Interviewer: What surface of the target does this nanobody cover?

Designer: A patch where a helix lies beside strands, mixing nonpolar and acidic side chains, on a DUF2171 domain-containing protein from Moraxellaceae. Nothing here is measured: the structures and all effects on binding are computed predictions.

Interviewer: The target sequence is: MDLAEQLAVFAEKGNQQRIHLTDGRTLQGWIMEIREDDLLMSTGFSEKQGKDDWIPFTSIHLDQLQYWDTQQSLWAPFTIDPQ

The starting nanobody is: EVQLVESGGGLVQPGGSLRLSCAASGFSLSDNWAIGWVRRAPGKGEELVARIHVLNGRTSYADSVKGRFTISADISKNTAYLQMNSLRVEDTAVYYCAKSRFGMGSRLSSYDYWGQGTLVTVSS

Computed backbone of the complex, before any changes:
Amino acid sequence: MDLAEQLAVFAEKGNQQRIHLTDGRTLQGWIMEIREDDLLMSTGFSEKQGKDDWIPFTSIHLDQLQYWDTQQSLWAPFTIDPQ
Amino acid sequence: EVQLVESGGGLVQPGGSLRLSCAASGFSLSDNWAIGWVRRAPGKGEELVARIHVLNGRTSYADSVKGRFTISADISKNTAYLQMNSLRVEDTAVYYCAKSRFGMGSRLSSYDYWGQGTLVTVSS
């Protein structure tokens, strides 16, 4: 399963996703779209239109993907298989 | 198992109204995906007429239906709706409820689960 497909599976997990960027930022919200080498992260959900950013996969710490598990009330890890 | 079941189609005169329902099971409407209404007219391709990402409250409409159609959801019933007002003969189609794997839901190719469809006929 390629990286884009694995991140699409990650985007389906929980009611929110958390990603950590290589520049030190943490983004929390919803992954709304997956393309070949980037993803759309929406973080301003309480605003009229929200805030959307296209994030290159190369900017993401792929070993630090998390989703909010509403059943356990915790941030759970999501694991990418290296390729 | 993901399932989507549409209801509420029928025959209506031009200028009339209908409300379509889409009962979802096997997933929550309030998770990170979009629900859309897609229509197929005879001999025509598919048109995504409305979509909603319930979790962040975003909706979008095709230009052909803006101001006439309204998509909504009732999370307690896990059901999406399409209110269709000021109906026209060209709105005649089979209407499908579909689930996009992505919350943006703007591309038909992202819709991986589809209901059976409900026929709407707008005719004098």

Numbering runs sequentially along each chain, with no antibody scheme. The first mutant combines L55R in the binder's CDR2 loop with G103F in CDR3. How is it predicted to bind compared with the start?

Designer: The start has no reliable placement on the target, so the contacts of its Leu55 and Gly103 are unknown. The mutant is predicted to bind more weakly. It cannot be placed either, so contacts offer no explanation, and the start remains the best design so far.

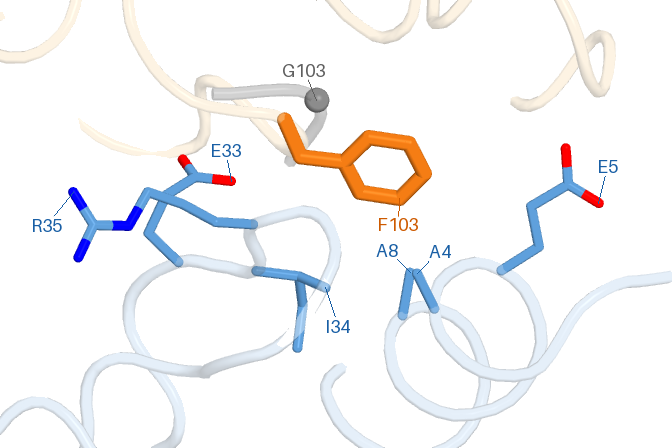
G103F, with the old binder laid onto the new pose, shows the old residue in gray, the new in orange, and target residues including Ala8, Glu33 and Ile34 in blue. In every panel, a dashed line is a polar contact in that particular model; the discussion ignores those that don't recur across predictions.

Interviewer: Do W33Y in CDR1 and G105S in CDR3 weaken predicted binding?

Designer: The binder's Trp33 and Gly105 likewise have no known contacts. Replacing them greatly strengthens predicted binding, and both changes carry forward. The binder now has a defined position, with Ser105 grazing target Met32 and Glu33 and Tyr33 making no consistent contact. Such light contact hardly explains the gain. Loop shape may matter, but neither replacement can be credited alone.

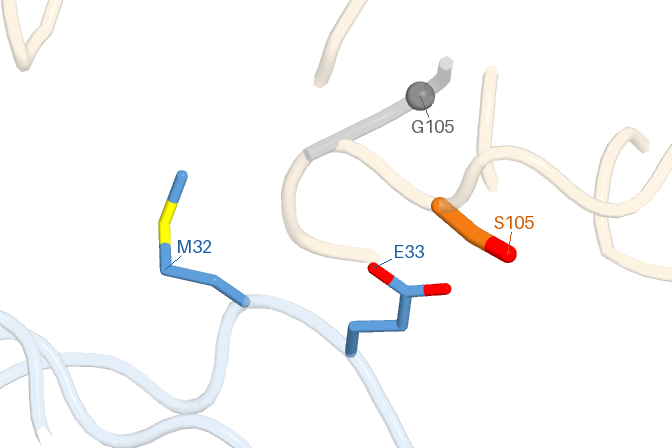
G105S is shown with target Met32 and Glu33.

Interviewer: Is modelled binding gained or reduced with R101K in CDR3?

Designer: Binder Arg101 forms salt bridges with Glu5 and Glu12 on the target helix and rests against Glu12. With lysine, modelled binding is reduced, so arginine stays. Lys101 only brushes Glu12, and the binder shifts, also taking its Asp112 away from that like charge. Arginine's broad charged group probably spans the glutamates better.

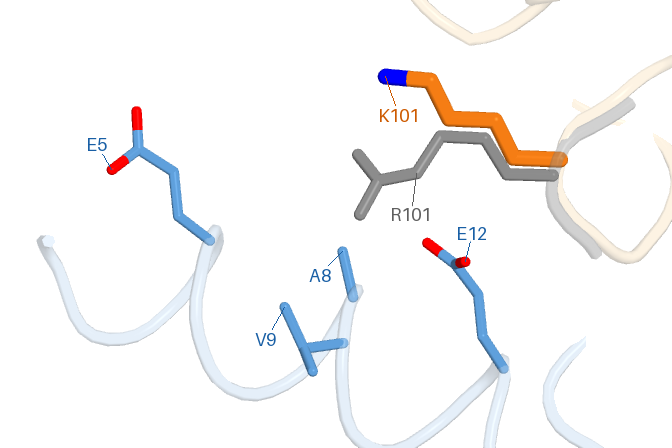
R101K is shown with target Glu5, Ala8, Val9 and Glu12.

Interviewer: Can you tell me whether N56F with F102Y improves or worsens predicted binding?

Designer: In CDR2, Asn56 lies against target Met32 and hydrogen-bonds to Ser42. In CDR3, Phe102 nestles between the target's helical Ala8 and Ala11 and its strand from Ile31 to Ile34. The pair greatly worsens predicted binding and is dropped, with no dependable binding position. Tyrosine's hydroxyl may suit that snug site poorly, though this mutant cannot separate the replacements.

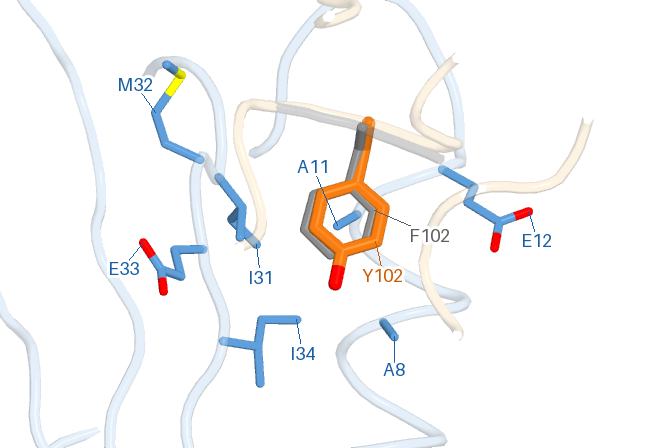
F102Y is shown with target residues including Ala8, Ala11, Ile31 and Ile34.

Interviewer: Does G103W reduce the binder's expected affinity?

Designer: Binder Gly103 lightly touches target Ile31 and Met32. Tryptophan there sharply reduces expected affinity and leaves the complex uncertain, so glycine stays. There may be too little room for the rings, or the loop may need glycine's flexible backbone.

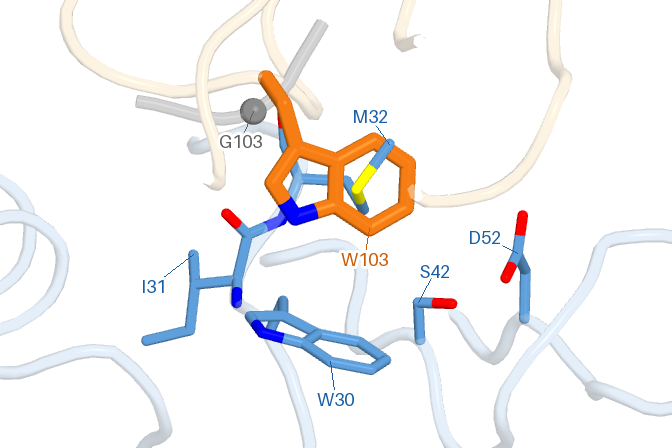
G103W is laid onto the earlier pose near target Trp30, Ile31 and Met32.

Interviewer: N56F alone changes the binder asparagine that meets target Met32 and Ser42. Is predicted binding preserved, improved or reduced?

Designer: Improved in the prediction, making this the best design so far. Phe56 gives up the hydrogen bond but lies against target Trp30, Met32 and Ser42. Covering that largely nonpolar surface probably repays the loss. This also points to F102Y as the likely problem in the earlier pair.

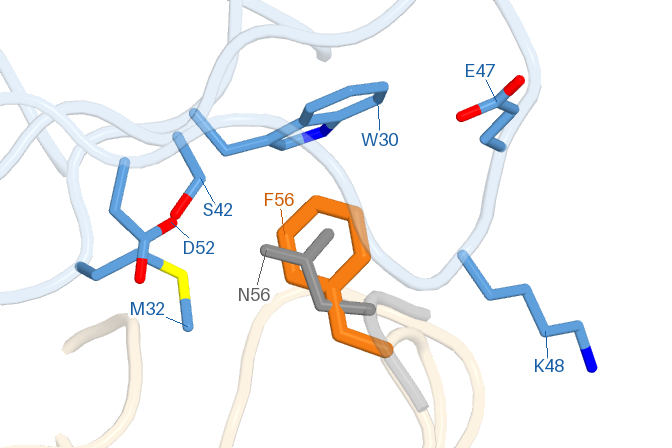
N56F is shown with target residues including Trp30, Met32 and Ser42.

Interviewer: How does a mutant with S105L and S106Y bind in the model, compared with that design?

Designer: Both CDR3 serines skim target Glu33, and Ser105 also reaches Met32. The mutant is predicted to bind far more weakly and has no settled position, so the serines stay. Bulkier, less polar side chains may be awkward beside this acidic edge.

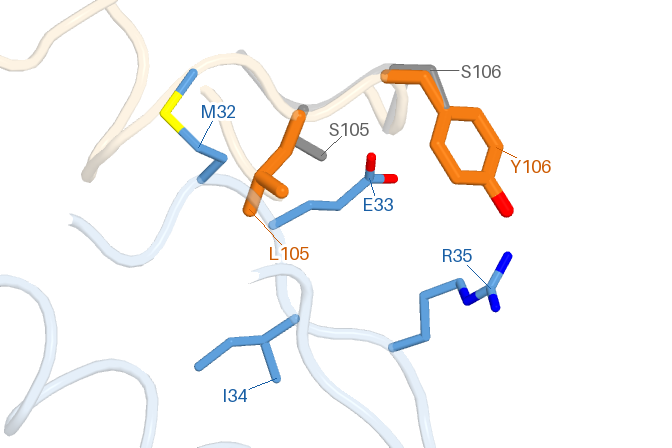
S105L and S106Y are laid onto the earlier pose beside target Met32 through Arg35.

Interviewer: S105K changes only the binder serine near target Met32 and Glu33. Does it weaken computed binding?

Designer: Yes, computed binding is much weaker, and serine stays. A lysine near a glutamate might seem attractive, but no reliable complex emerges to support a salt bridge. Small size may matter more here than complementary charge.

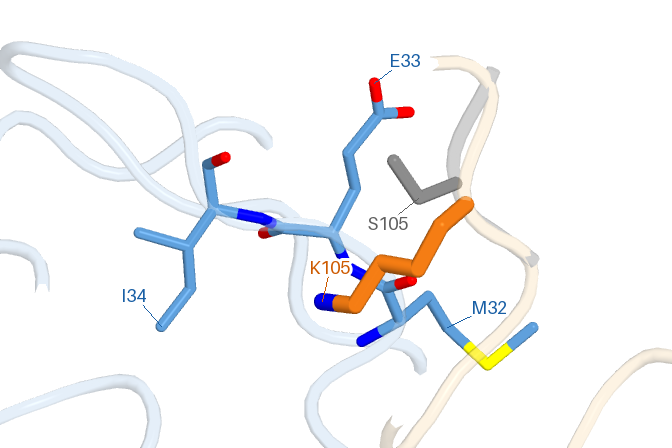
S105K is laid onto the earlier pose beside target Met32, Glu33 and Ile34.

Interviewer: Is predicted binding gained or reduced with R101Y and S106A?

Designer: Binder Arg101 pairs with target Glu5 and Glu12, while Ser106 just reaches Glu33. Predicted binding is greatly reduced, and neither replacement is kept. The new contacts are uncertain. Tyrosine cannot form the salt bridges, which is a plausible cause, although the alanine may contribute.

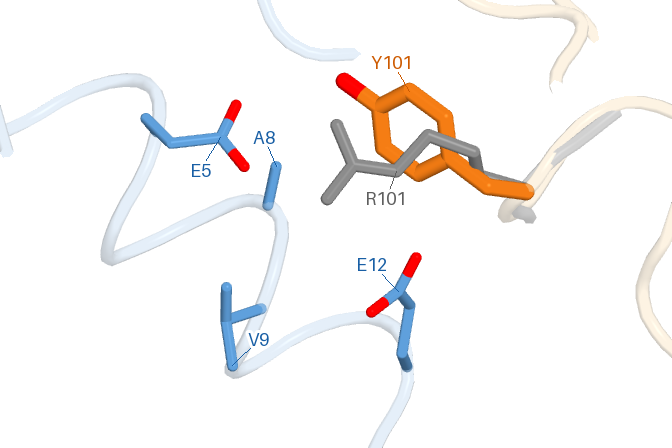
R101Y is laid onto the earlier pose by target Glu5, Ala8, Val9 and Glu12.

Interviewer: Do N32I and R58L improve or worsen the binding prediction?

Designer: Asn32 in CDR1 leans on target Trp30 and hydrogen-bonds to the backbone of Ile31. Arg58 in CDR2 forms a salt bridge with target Asp52. The pair worsens the prediction severely and is set aside. No clear arrangement emerges, perhaps because nonpolar side chains can supply neither polar interaction. Which loss matters more is unresolved.

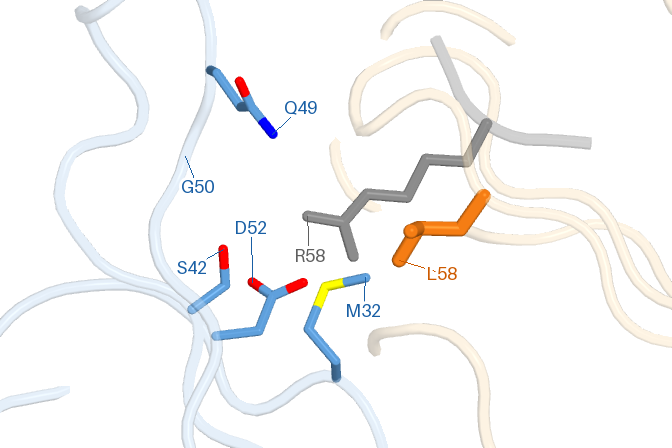
R58L is shown with target residues including Met32, Ser42 and Asp52.

Interviewer: R101D and S105F replace the binder's arginine at target Glu5 and Glu12 and its serine by Met32 and Glu33. Do they reduce expected affinity?

Designer: Yes, expected affinity falls steeply, so both are discarded. The binder cannot be placed with confidence. Aspartate would probably repel the helix's glutamates, and phenylalanine may crowd the strand.

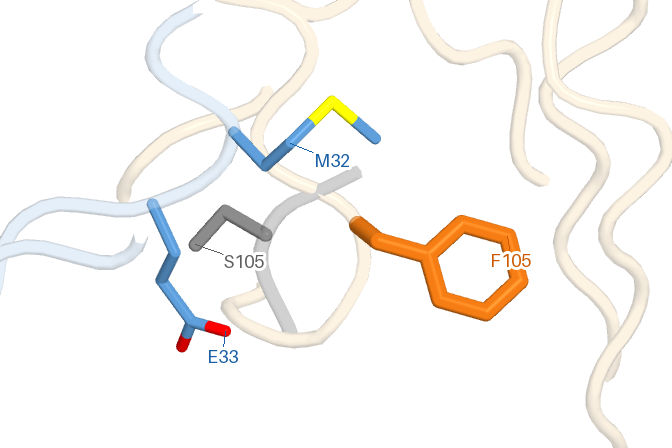
S105F is laid onto the earlier pose next to target Met32 and Glu33.

Interviewer: Is modelled binding preserved, improved or reduced following H53W?

Designer: His53 in CDR2 sits against target Met32. With tryptophan, modelled binding is greatly reduced, so histidine stays. No trustworthy contacts can be assigned. Because other binder residues already surround that methionine, a larger ring system may not fit.

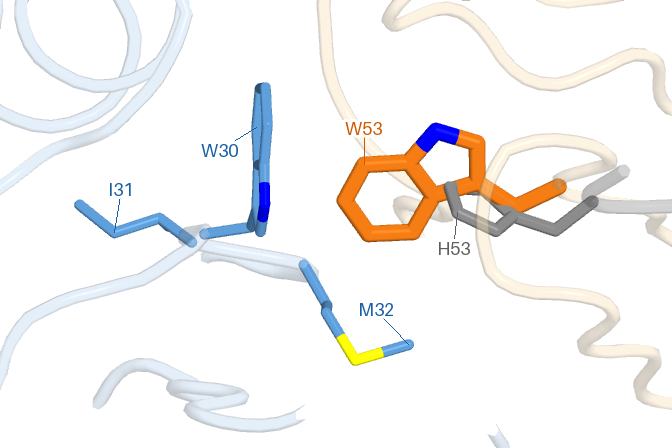
H53W is shown with target Trp30, Ile31 and Met32.

Interviewer: Describe the predicted binding of R58L with F102S against the best design so far.

Designer: Binder Arg58 pairs with target Asp52, and Phe102 fills the space between the target's helix and strand. The mutant is predicted to bind much more weakly and is not kept. Its placement is uncertain. Leucine removes a charge and serine would leave that space largely empty, so either could be responsible.

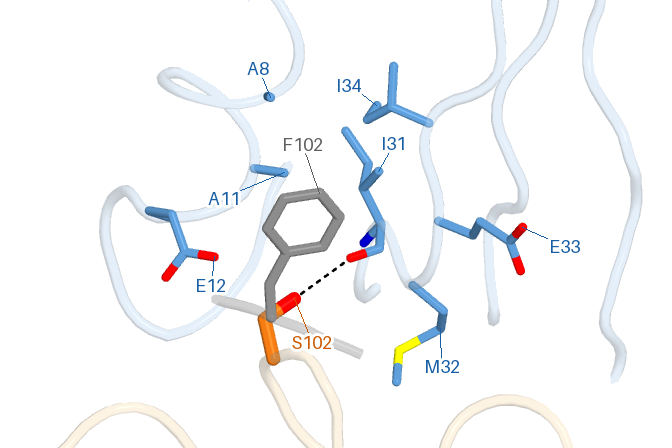
F102S is shown with target residues including Ala8, Ala11, Ile31 and Ile34.

Interviewer: Do F56H and S105R weaken binding in the model?

Designer: Binder Phe56 covers target Trp30, Met32 and Ser42, while Ser105 grazes Met32 and Glu33. The pair weakens modelled binding greatly and is dropped, with no convincing complex. Histidine is more polar than phenylalanine, and arginine may share lysine's difficulty at position 105, but their effects are not separated.

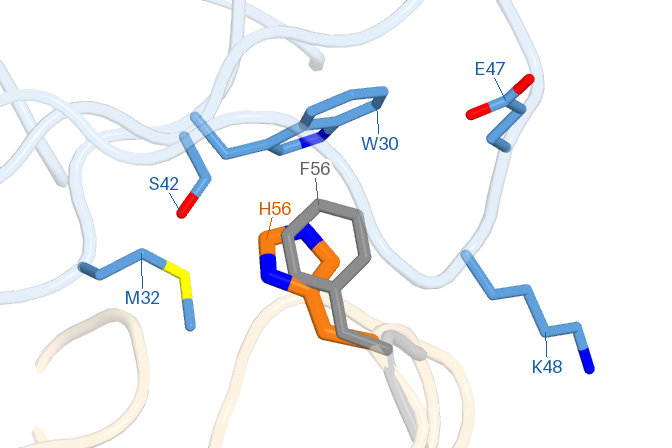
F56H is laid onto the earlier pose near target Trp30, Met32 and Ser42.

Interviewer: Is computed binding gained or reduced with L55I and R58Y?

Designer: Binder Leu55 rests on target Trp30, and Arg58 makes the salt bridge to Asp52. Computed binding is sharply reduced, so both originals stay. The mutant has no secure position. Losing the charge may explain this, though isoleucine's branching near the backbone could also spoil the fit.

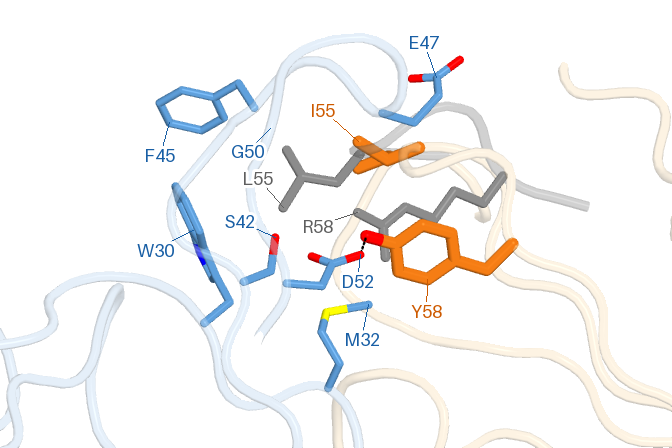
L55I and R58Y are shown with target residues including Trp30, Phe45 and Asp52.

Interviewer: L55F alone changes that binder leucine on target Trp30. Does it improve or worsen predicted binding?

Designer: It worsens predicted binding by a wide margin, and leucine stays. Phe55 still meets Trp30 and also reaches target Phe45, while binder Asp112 is no longer near the like charge of target Glu12. These changes look favorable, so the contacts do not explain the result.

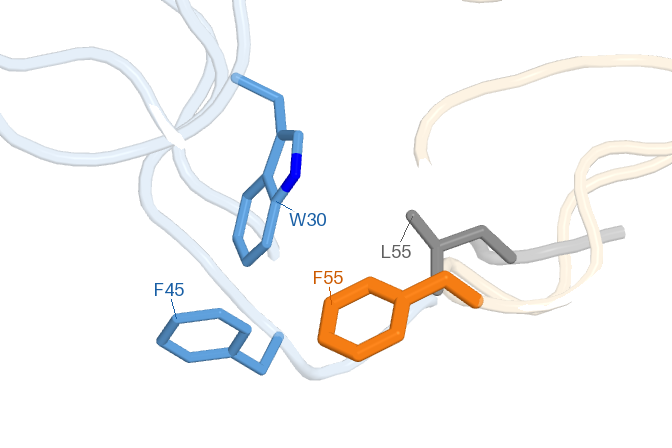
L55F is shown with target Trp30 and Phe45.

Interviewer: Do N32L and G103Y reduce expected affinity?

Designer: Binder Asn32 touches target Trp30 and bonds to the Ile31 backbone, while Gly103 skims Ile31 and Met32. Expected affinity drops greatly, and the pair is left behind. The complex is unresolved. Leucine cannot make the side-chain hydrogen bond, and tyrosine may be too bulky for the glycine's place.

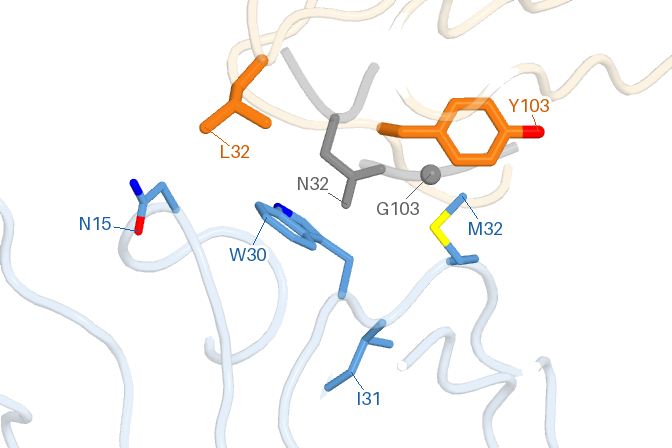
N32L and G103Y are shown with target Asn15, Trp30, Ile31 and Met32.

Interviewer: Is predicted binding preserved, improved or reduced following F56L and F102R?

Designer: Binder Phe56 lies over target Trp30, Met32 and Ser42, and Phe102 sits among Ala8, Ala11 and Ile31 through Ile34. Predicted binding is greatly reduced, so the pair is not adopted. There is no firm placement. Burying arginine's charge in a mostly nonpolar site could be costly, though this mutant does not isolate that effect.

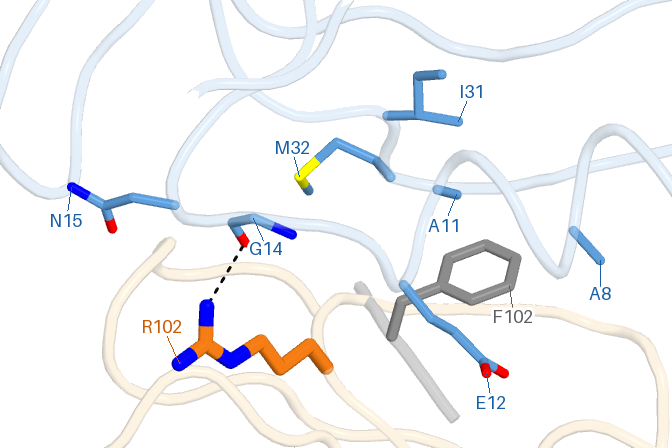
F102R is shown with target residues including Ala8, Ala11, Glu12 and Ile31.

Interviewer: How does F56L with R107S bind in the model, compared with the best design so far?

Designer: Binder Phe56 again starts on target Trp30, Met32 and Ser42, while Arg107 in CDR3 has no lasting target contact. This mutant is predicted to bind more tightly, and both replacements are kept. Leu56 retains Trp30 and Met32 but not Ser42, and Ser107 has no consistent partner either. The contacts do not explain the gain or show which replacement provides it. Leucine is at least tolerated here, which casts further suspicion on F102R in the previous mutant.

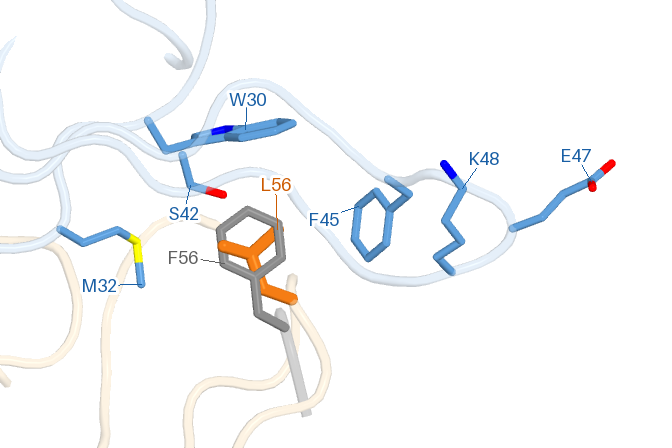
F56L is shown with target residues including Trp30, Met32 and Ser42.

Interviewer: Which design ranks best overall?

Designer: That one, which differs from the start by W33Y, N56L, G105S and R107S. It is predicted to bind far better than the start, with a confidently modelled interface. Its sequence is: EVQLVESGGGLVQPGGSLRLSCAASGFSLSDNYAIGWVRRAPGKGEELVARIHVLLGRTSYADSVKGRFTISADISKNTAYLQMNSLRVEDTAVYYCAKSRFGMSSSLSSYDYWGQGTLVTVSS

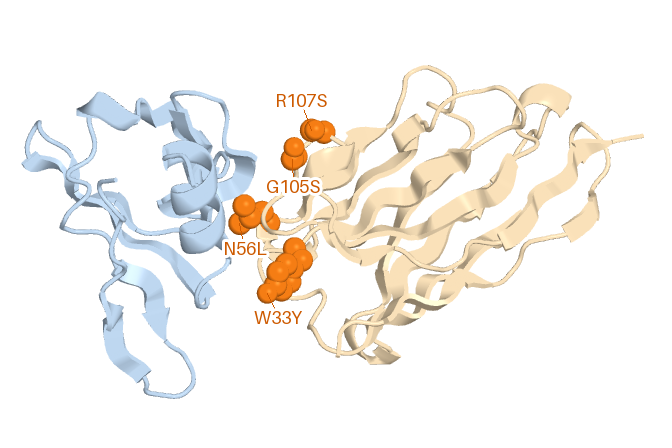
The whole final complex shows the target in pale blue and the binder in pale orange, with side chains that differ from the start as orange spheres.

Interviewer: What does this target want from a binder?

Designer: The predictions favor a nonpolar center flanked by salt bridges. Binder Phe102 fits between the target's helix and strand, while His53, Leu55 and a hydrophobic residue at position 56, leucine or phenylalanine, cover target Trp30 and Met32. On the flanks, binder Arg101 pairs with target Glu5 and Glu12, where lysine is a poorer substitute, and binder Arg58 pairs with target Asp52.

The favored design also hydrogen-bonds to the target's backbone, from binder Asn32 to Ile31 and from the backbone of binder Met104 to Met32. It keeps binder positions 103 and 105 small, with glycine at the former and a serine resting against target Glu33 at the latter. Support for binder Asn32, Arg58 and Phe102 comes from contacts and paired replacements, so it is less direct.

The predictions argue against removing the salt-bridging arginines, adding polarity at binder position 102, or putting bulkier side chains at positions 53, 55, 103 and 105, even when an extra contact or an opposite charge seems within reach.